Reading an antibody interface with TusB

The starting design is an antibody Fv modelled with loops from both its heavy and light chains resting against the protein TusB.

Target sequence: MTAIQTLHILNKSPDHPRATRCLEMVAEEDCLLLIGGGVLLLATDNLPGISRVFALTQDLDARGLANLAGNVSAVDYAEMVSLSVQAQRVISW

Starting design: VH: QVQLVQSGAEVKKPGASVKVSCKAFGYTNTFYYIHWVRQAPGQGLEWVGWIDMFADRTNYAQKFQGRVTMTRDTSISTAYMELSRLRSDDTAVYYCARQAGGPTQLDIWGQGTMVTVSS VL: DIQMTQSPSSVSASVGDRVTIACRASESVGKFLNWYQQRPGKAPQLLIYAASKLFSGVPSRFSGSGSGTDFTLTINSLQPEDFATYYCQQNRGVRWTFGGGTKLEIK

Predicted starting complex, target first:
């Protein structure tokens, strides 16, 4: 089984209400993909306990967060597409 | 049940290379990292690096840059660590371990592979 | 890289005792701190992740606390099977590091 039930794509900064809601909704079988301002979550303690976290390499680089990529799976655009097609469901926040 | 099984012990001379395998059983996907951690006799744990089984990407401890290569074969759920230009102080047990979900911990460990480097 | 310092390097205690092991990071790691137990001749096993979260199947006598730079592992009622070496490990930085270990000896 490819084992991605829901791919949650988050482009909101940590202080946005939808970011809070997204983190509340991520289940054990789900994956979280951080893009845009969403990659700023890596600078917080809000990720412990989330099963699998991905971050778009371009957005990490743009914000000087590449040194945090070892704690999550950094992906390019092609890999982001691959994740999306493997998921049963995709939710954009 | 998920487990990691490593290849057998190796004895090598200085200057040689060694390649250790780590086969995963009970896994259904490639969304995990395999880390390599070594332990010299009587010493503590030392992180060598990781390989992302999904994206085939690696990250190595600075000490091992240029000497270590980590690869994977997803068709047989196996990760490899190759260490070149061996020295006597590379003598250690080499463990593979899985990074389970979230940011990040090593929840499942292989049994270890003893690599002995002697003249 | 972030250095992890454990203290003490060894401790002797009796069955039933409460034991506390300290771990200090050279810079803040937030809650990205894990604890492992290694029994003699065995691979390490995860005990605590995210500073204070008990891994599945780990007895409740183990607990972790702290954030930032100062962390502790506590065993509230030491059992004979707890004779082992304990390691802290940070995963905040790109490159992971372990503490030097604390060997727990049972009197």
């Amino acid at each position: 089984m490819t084992a991605i039930q829901t791919l949650h794509i988050l482009n909101k900064s940590p202080d946005h209400p939808r970011a809070t809601r997204c983190l509340e909704m991520v289940a054990e079988e789900d994956c979280l993909l951080l893009i845009g301002g969403g990659v700023l979550l890596l600078a917080t303690d809000n990720l412990p306990g989330i099963s699998r976290v991905f971050a778009l390499t371009q957005d990490l680089d743009a914000r000087g967060l590449a040194n945090l990529a070892g704690n999550v799976s950094a992906v390019d655009y092609a890999e982001m597409v691959s994740l999306s097609v493997q998921a049963q469901r995709v939710i954009s926040w | 049940q998920v487990q990691l099984v490593q290849s057998g012990a190796e004895v090598k001379k200085p200057g040689a290379s060694v390649k250790v395998s780590c086969k995963a059983f009970g896994y259904t996907n490639t969304f995990y990292y395999i880390h390599w951690v070594r332990q010299a006799p009587g010493q503590g744990l030392e992180w060598v690096g990781w390989i992302d089984m999904f994206a085939d990407r690696t990250n190595y401890a600075q000490k091992f840059q240029g000497r270590v290569t980590m690869t994977r074969d997803t068709s047989i759920s196996t990760a490899y660590m190759e260490l070149s230009r061996l020295r006597s102080d590379d003598t250690a047990v080499y463990y593979c371990a899985r990074q389970a979900g979230g940011p990040t911990q090593l929840d499942i460990w292989g049994q270890g592979t003893m690599v002995t480097v002697s003249s | 890289d972030i250095q992890m310092t454990q203290s003490p390097s060894s401790v002797s205690a009796s069955v039933g005792d409460r034991v506390t092991i300290a771990c200090r990071a050279s810079e803040s790691v937030g809650k990205f701190l894990n604890w492992y137990q290694q029994r003699p001749g065995k691979a390490p096993q995860l005990l605590i992740y995210a500073a204070s979260k008990l891994f599945s199947g780990v007895p409740s006598r183990f607990s972790g606390s702290g954030s930032g730079t100062d962390f502790t592992l506590t065993i509230n009622s030491l059992q004979p099977e707890d004779f082992a070496t304990y390691y802290c490990q940070q995963n905040r930085g790109v490159r992971w590091t372990f503490g030097g270990g604390t060997k727990l000896e049972i009197k």

All structures and binding changes here are computed, not measured. Numbering is sequential along each chain, and antibody residues are marked heavy or light.

Heavy Phe31 and Phe54 lie against a largely hydrophobic patch around target Leu83. Heavy Tyr33, Asp52 and Arg57 hydrogen-bond along the target strand from Val72 to Ala74, while CDR-H3 meets the loop around target Pro48. The light chain reaches target Ala43, Asn67 and Asn71. This design is the first running best, and each mutant is built on and compared with the running best of the moment.

1. Q: Any predicted binding penalty from heavy p.Thr28Phe? A: None, and no bonus either. Threonine at this CDR-H1 position only grazes target Met1, and the larger ring does no more. Threonine stays.

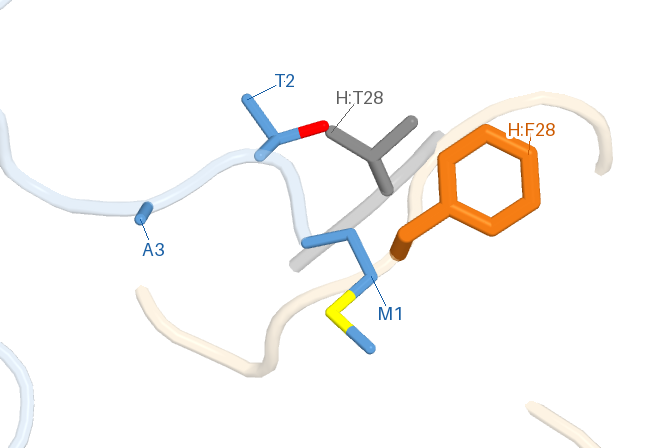
Heavy p.Thr28Phe near target Met1, Thr2 and Ala3, with the old side chain gray, the new one orange and target residues blue. These views use one predicted model apiece and draw its polar contacts as dashes; the text follows the consensus of the predictions, so the two can differ.

2. Q: Is heavy p.Asn29Phe expected to keep, gain or lose binding? A: Likely to keep it. The CDR-H1 asparagine brushes target Met1, Thr2 and Arg52, whereas phenylalanine finds no lasting partner. Light-chain packing on target Pro48 also lapses, at no evident cost. The running best is unchanged.

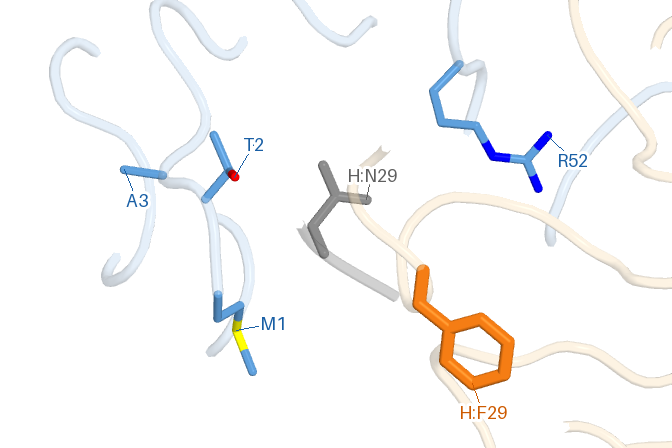
Heavy p.Asn29Phe with target Met1, Thr2, Ala3 and Arg52.

3. Q: How does heavy p.Phe31Asp affect modelled affinity? A: It falls sharply. The CDR-H1 ring packs against target Ile4, Leu83 and Gln86, and the mutant cannot be placed reliably. In this setting, the small charged side chain presumably fails to make up for the lost packing. The mutation is dropped.

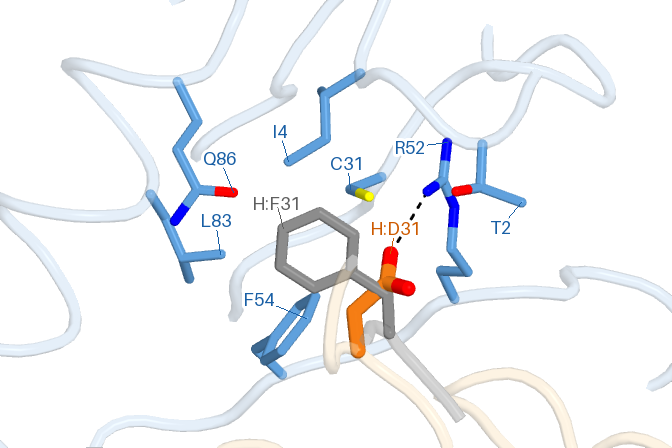
Heavy p.Phe31Asp with target Ile4, Arg52, Leu83 and Gln86.

4. Q: Any predicted binding penalty from heavy p.Arg57Phe? A: Yes, a penalty. This CDR-H2 arginine hydrogen-bonds to the backbone of target Ala74 and forms a salt bridge with Glu79. A phenyl ring can do neither, which may explain the loss, although the mutant's pose is uncertain. Arginine stays.

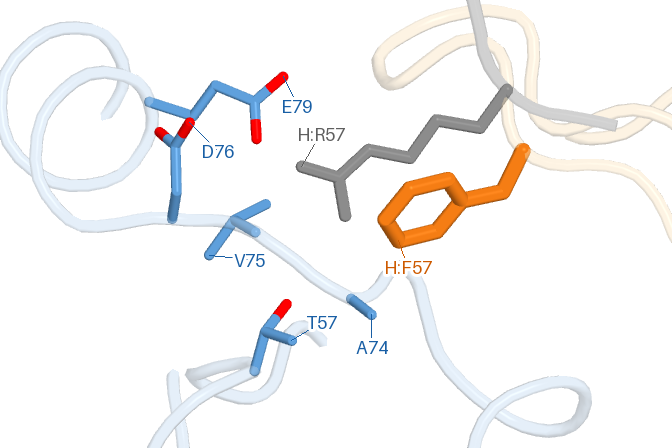
Heavy p.Arg57Phe with target Ala74, Asp76 and Glu79.

5. Q: Should we expect heavy p.Phe31Tyr + light p.Asn91His to keep, gain or lose binding? A: Likely to lose it. Beforehand, heavy Phe31 sits on the hydrophobic patch, and the backbone of light Asn91 in CDR-L3 bonds to target Asn71. No dependable pose emerges, and this pair alone cannot show which mutation is responsible. Neither is kept.

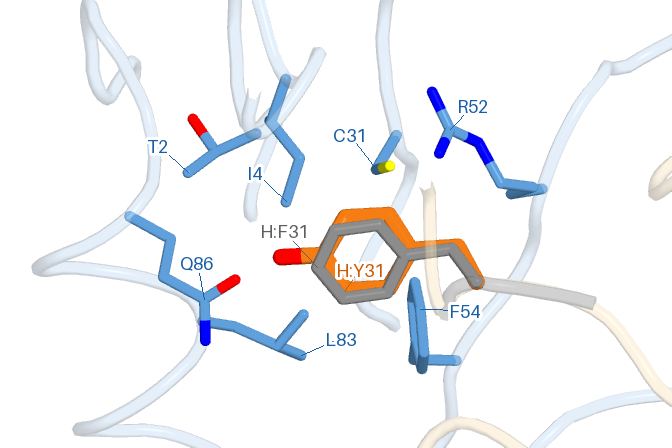
Heavy p.Phe31Tyr, laid onto the earlier design's pose, with target Ile4, Leu83 and Gln86.

6. Q: What does light p.Gly30His + light p.Arg92Ser do to computed affinity? A: Affinity decreases. Light Gly30 skims target Asp45, while light Arg92 bonds to the backbone of target Leu42 and Ala43. Serine may be too short to reach that helix, but the pose is unresolved and histidine could also contribute. Both are discarded.

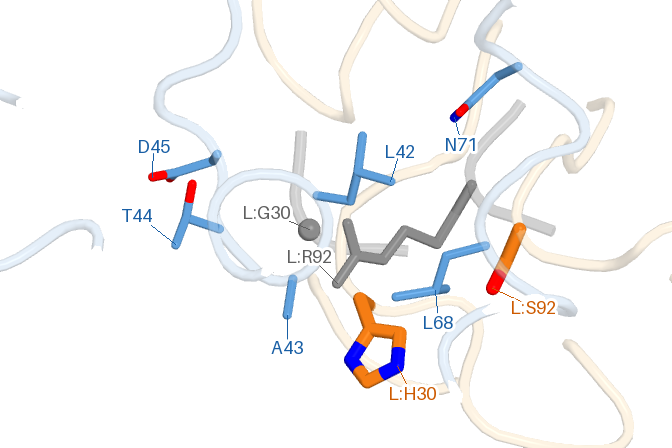
Light p.Gly30His + light p.Arg92Ser with target Leu42, Ala43 and Asp45.

7. Q: Any predicted binding penalty from heavy p.Tyr33His? A: None; it is a large bonus. Histidine in CDR-H1 keeps tyrosine's packing on target Ser73 but gives up its hydrogen bonds to the Val72 and Ser73 backbone. Heavy Trp50 gains a bond to the backbone of target Gly70, so the smaller ring may let its neighbours settle better. This mutant becomes the running best.

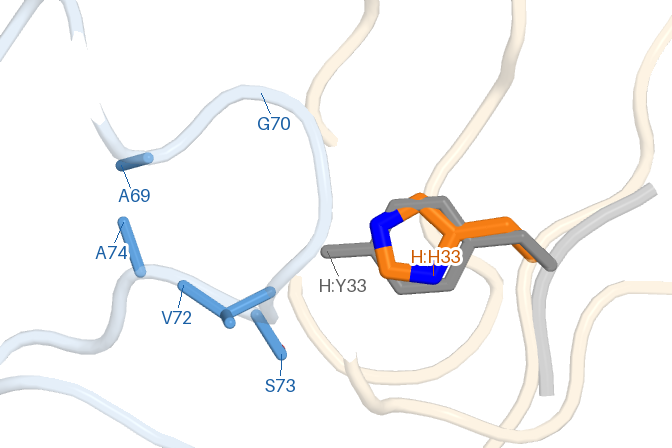
Heavy p.Tyr33His with target Gly70, Val72 and Ser73.

8. Q: Is heavy p.Phe31Tyr alone expected to keep, gain or lose binding? A: Likely to keep it. Either ring rests on target Ile4, Phe54 and Leu83. Tyrosine adds a hydrogen bond to target Gln86, while heavy Gly101 loses its backbone bond to target Val53, perhaps an even trade. Phenylalanine stays.

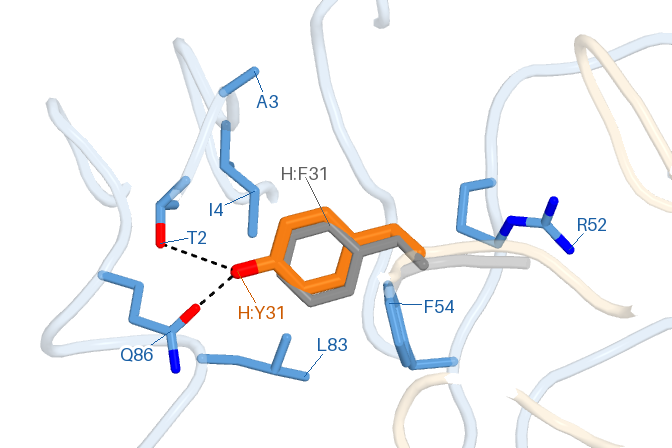
Heavy p.Phe31Tyr with target Ile4, Phe54, Leu83 and Gln86.

9. Q: How does heavy p.Asn29Leu affect modelled affinity? A: Not discernibly. Asparagine now leans on target Ala3, but leucine holds no stable contact and the pose shifts. Among other exchanges, heavy Phe31 leaves target Leu83 and meets Cys31, and heavy Tyr32 picks up target Ser51. The mutation is not carried forward.

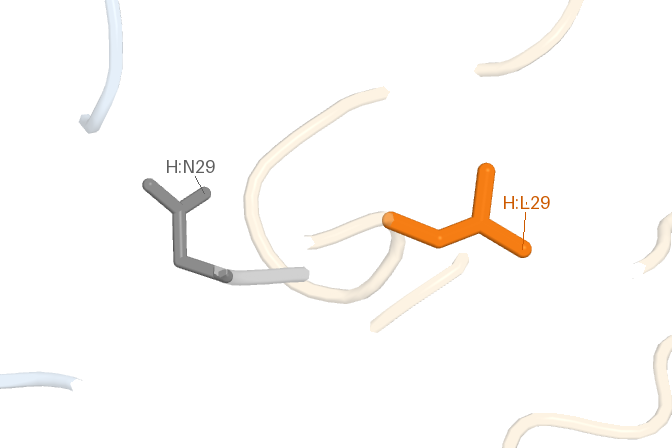
Heavy p.Asn29Leu, with the old binder laid onto the new pose and no target residue near enough to draw.

10. Q: Any predicted binding penalty from heavy p.Phe54Leu + light p.Asn91Asp? A: Yes, a large one. Heavy Phe54 in CDR-H2 spans target Phe54, Val75, Glu79 and Leu83, of which leucine retains only Phe54. Light Asp91 loses the backbone hydrogen bond to target Asn71. Either loss could matter, and the pair is dropped.

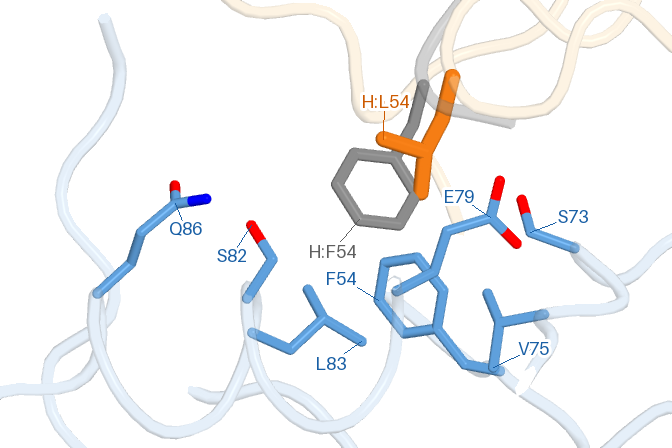
Heavy p.Phe54Leu with target Phe54, Val75, Glu79 and Leu83.

11. Q: Should we expect heavy p.Thr104Gly to keep, gain or lose binding? A: Likely to gain it. The CDR-H3 threonine rests on target Ser51, whereas glycine merely brushes Asn71. Heavy Gln99 replaces heavy Trp50 in bonding to target Gly70, light Lys31 gains a backbone bond to target Asp45, and light Phe32 meets target Asn46. Removing the side chain may give these loops room to adjust. This is the new running best.

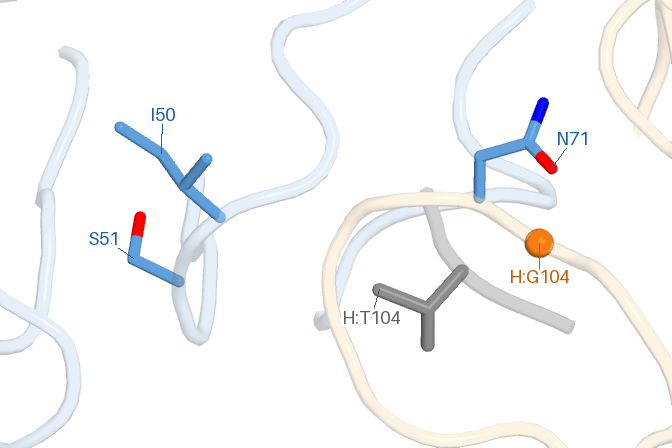
Heavy p.Thr104Gly with target Ile50, Ser51 and Asn71.

12. Q: What does light p.Phe32Tyr do to computed affinity? A: Nothing discernible. Both rings at this CDR-L1 position lie against target Asp45, Leu47 and Asn71. Tyrosine adds a hydrogen bond to the backbone of target Thr44 but gives up packing on Asn46. Phenylalanine stays.

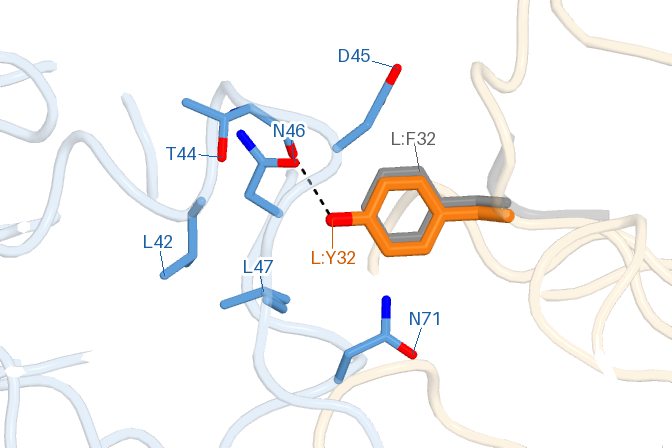
Light p.Phe32Tyr with target Thr44, Asp45, Asn46, Leu47 and Asn71.

13. Q: Any predicted binding penalty from heavy p.Ala55Tyr? A: Yes, a severe one. The CDR-H2 alanine has only glancing contacts, while tyrosine covers target Phe54, Val75 and Glu79. However, heavy Phe54 loses target Phe54 and Val75, and heavy Arg57 loses its salt bridge to target Asp76. The added ring seems to crowd out useful neighbours, so alanine stays.

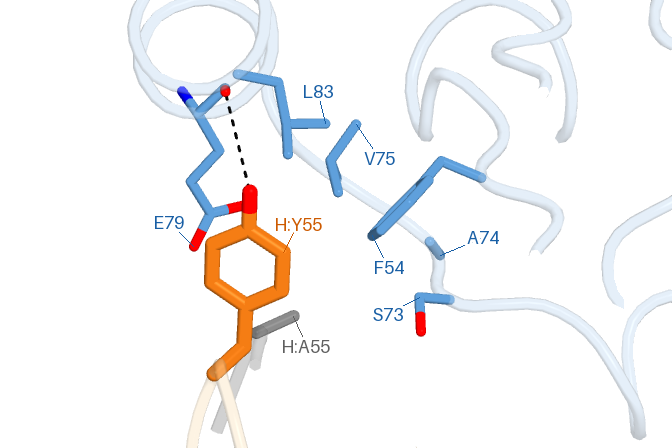
Heavy p.Ala55Tyr with target Phe54, Val75 and Glu79.

14. Q: Is heavy p.Arg57Leu expected to keep, gain or lose binding? A: Likely to lose a great deal. Arginine pairs with target Asp76 and Glu79 and bonds to the Ala74 backbone; leucine just grazes Ala74. As with phenylalanine, a nonpolar side chain appears ill suited to this acidic spot. Arginine stays.

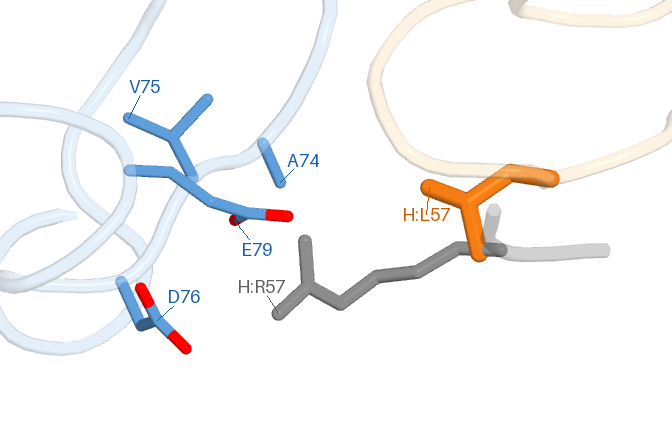
Heavy p.Arg57Leu with target Ala74, Asp76 and Glu79.

15. Q: How does light p.Gly30Arg affect modelled affinity? A: Affinity decreases. Where glycine hardly reaches target Asp45, arginine forms a salt bridge with it and bonds to the Ala43 backbone. Yet light Lys31 loses its backbone bond to target Asp45, and light Phe32 loses target Asn46 and Leu47. Disturbing CDR-L1 apparently outweighs the new contacts. Glycine stays.

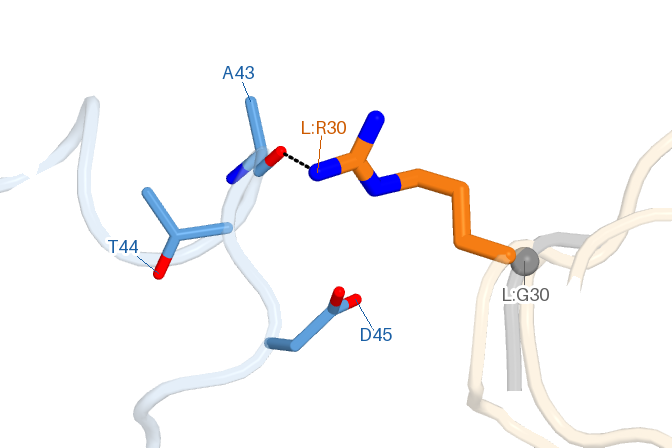
Light p.Gly30Arg with target Ala43, Thr44 and Asp45.

16. Q: Any predicted binding penalty from heavy p.Phe54Ile? A: Yes, a large one. Isoleucine keeps contact with target Glu79 but loses Phe54, Val75 and Leu83, and heavy His33 slips off target Ser73. Like leucine, it probably cannot cover the patch as a broad, flat ring does. Phenylalanine stays.

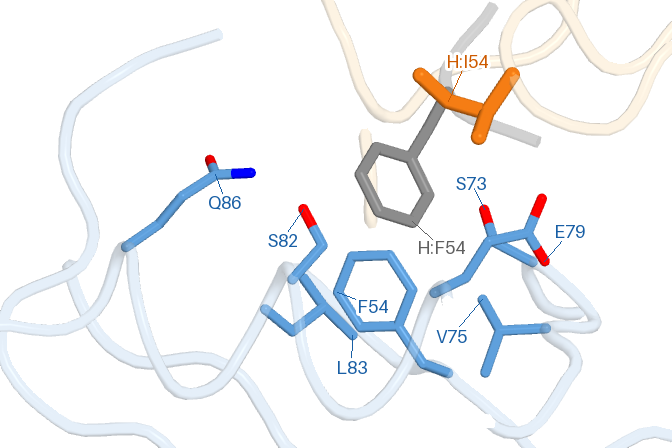
Heavy p.Phe54Ile with target Phe54, Val75, Glu79 and Leu83.

17. Q: Should we expect heavy p.Phe31Asp + heavy p.Ala100Lys to keep, gain or lose binding? A: Likely to gain it. Aspartate trades the ring's packing on target Ile4, Phe54 and Leu83 for a salt bridge with Arg52 and hydrogen bonds to Thr2. Heavy Thr30 and Phe54 also engage target Met1. Neither alanine nor lysine at heavy position 100 in CDR-H3 makes lasting contact. The contrast with mutant 3 could reflect the lysine or the mutations kept since, so aspartate cannot take sole credit. Both mutations are kept.

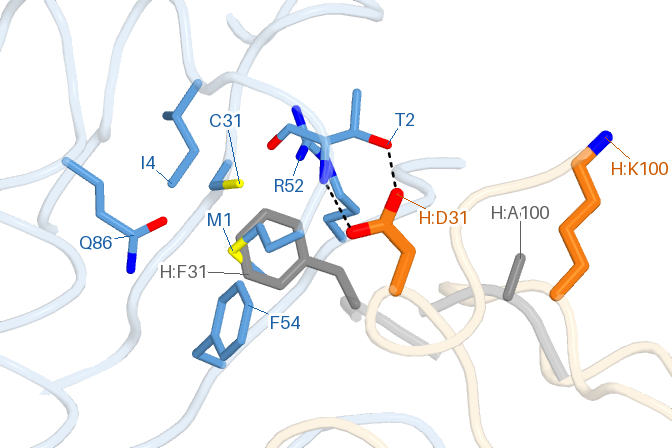
Heavy p.Phe31Asp + heavy p.Ala100Lys with target Met1, Thr2 and Arg52.

The best design overall carries p.Phe31Asp + p.Tyr33His + p.Ala100Lys + p.Thr104Gly, all in the heavy chain. Its interface is modelled with confidence, and it is predicted to bind far better than the start.

Final design: VH: QVQLVQSGAEVKKPGASVKVSCKAFGYTNTDYHIHWVRQAPGQGLEWVGWIDMFADRTNYAQKFQGRVTMTRDTSISTAYMELSRLRSDDTAVYYCARQKGGPGQLDIWGQGTMVTVSS VL: DIQMTQSPSSVSASVGDRVTIACRASESVGKFLNWYQQRPGKAPQLLIYAASKLFSGVPSRFSGSGSGTDFTLTINSLQPEDFATYYCQQNRGVRWTFGGGTKLEIK

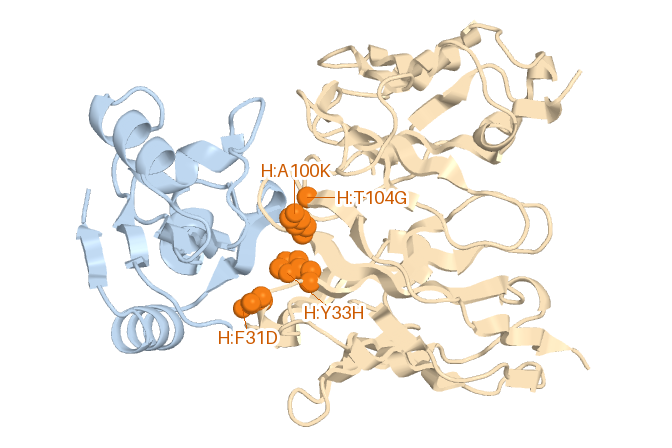
The whole final complex, with the target pale blue, the binder pale orange and side chains that differ from the start as orange spheres.

Against TusB, the predictions favor phenylalanine at heavy position 54 to cover target Phe54, Val75 and Leu83, and arginine at heavy 57 to pair with target Asp76 and Glu79. They prefer histidine to tyrosine at heavy 33, beside target Ser73, and glycine to threonine at heavy 104. Heavy 31 depends on context: an aromatic ring serves on the hydrophobic patch, while aspartate facing target Arg52 is favored only in the design that also has heavy His33, Lys100 and Gly104.

On the light chain, the predictions favor keeping Lys31 and an aromatic residue at position 32 against the target's Asp45 loop. Light Asn91 and Arg92 supply hydrogen bonds that look worth preserving, though neither is tested alone. Larger hydrophobic residues at heavy 28 and 29 offer no computed gain. The changes to avoid are nonpolar replacements at heavy 57, aliphatic ones at heavy 54, and bulk at heavy 55 or light 30, where new contacts appear to come at the neighbours' expense.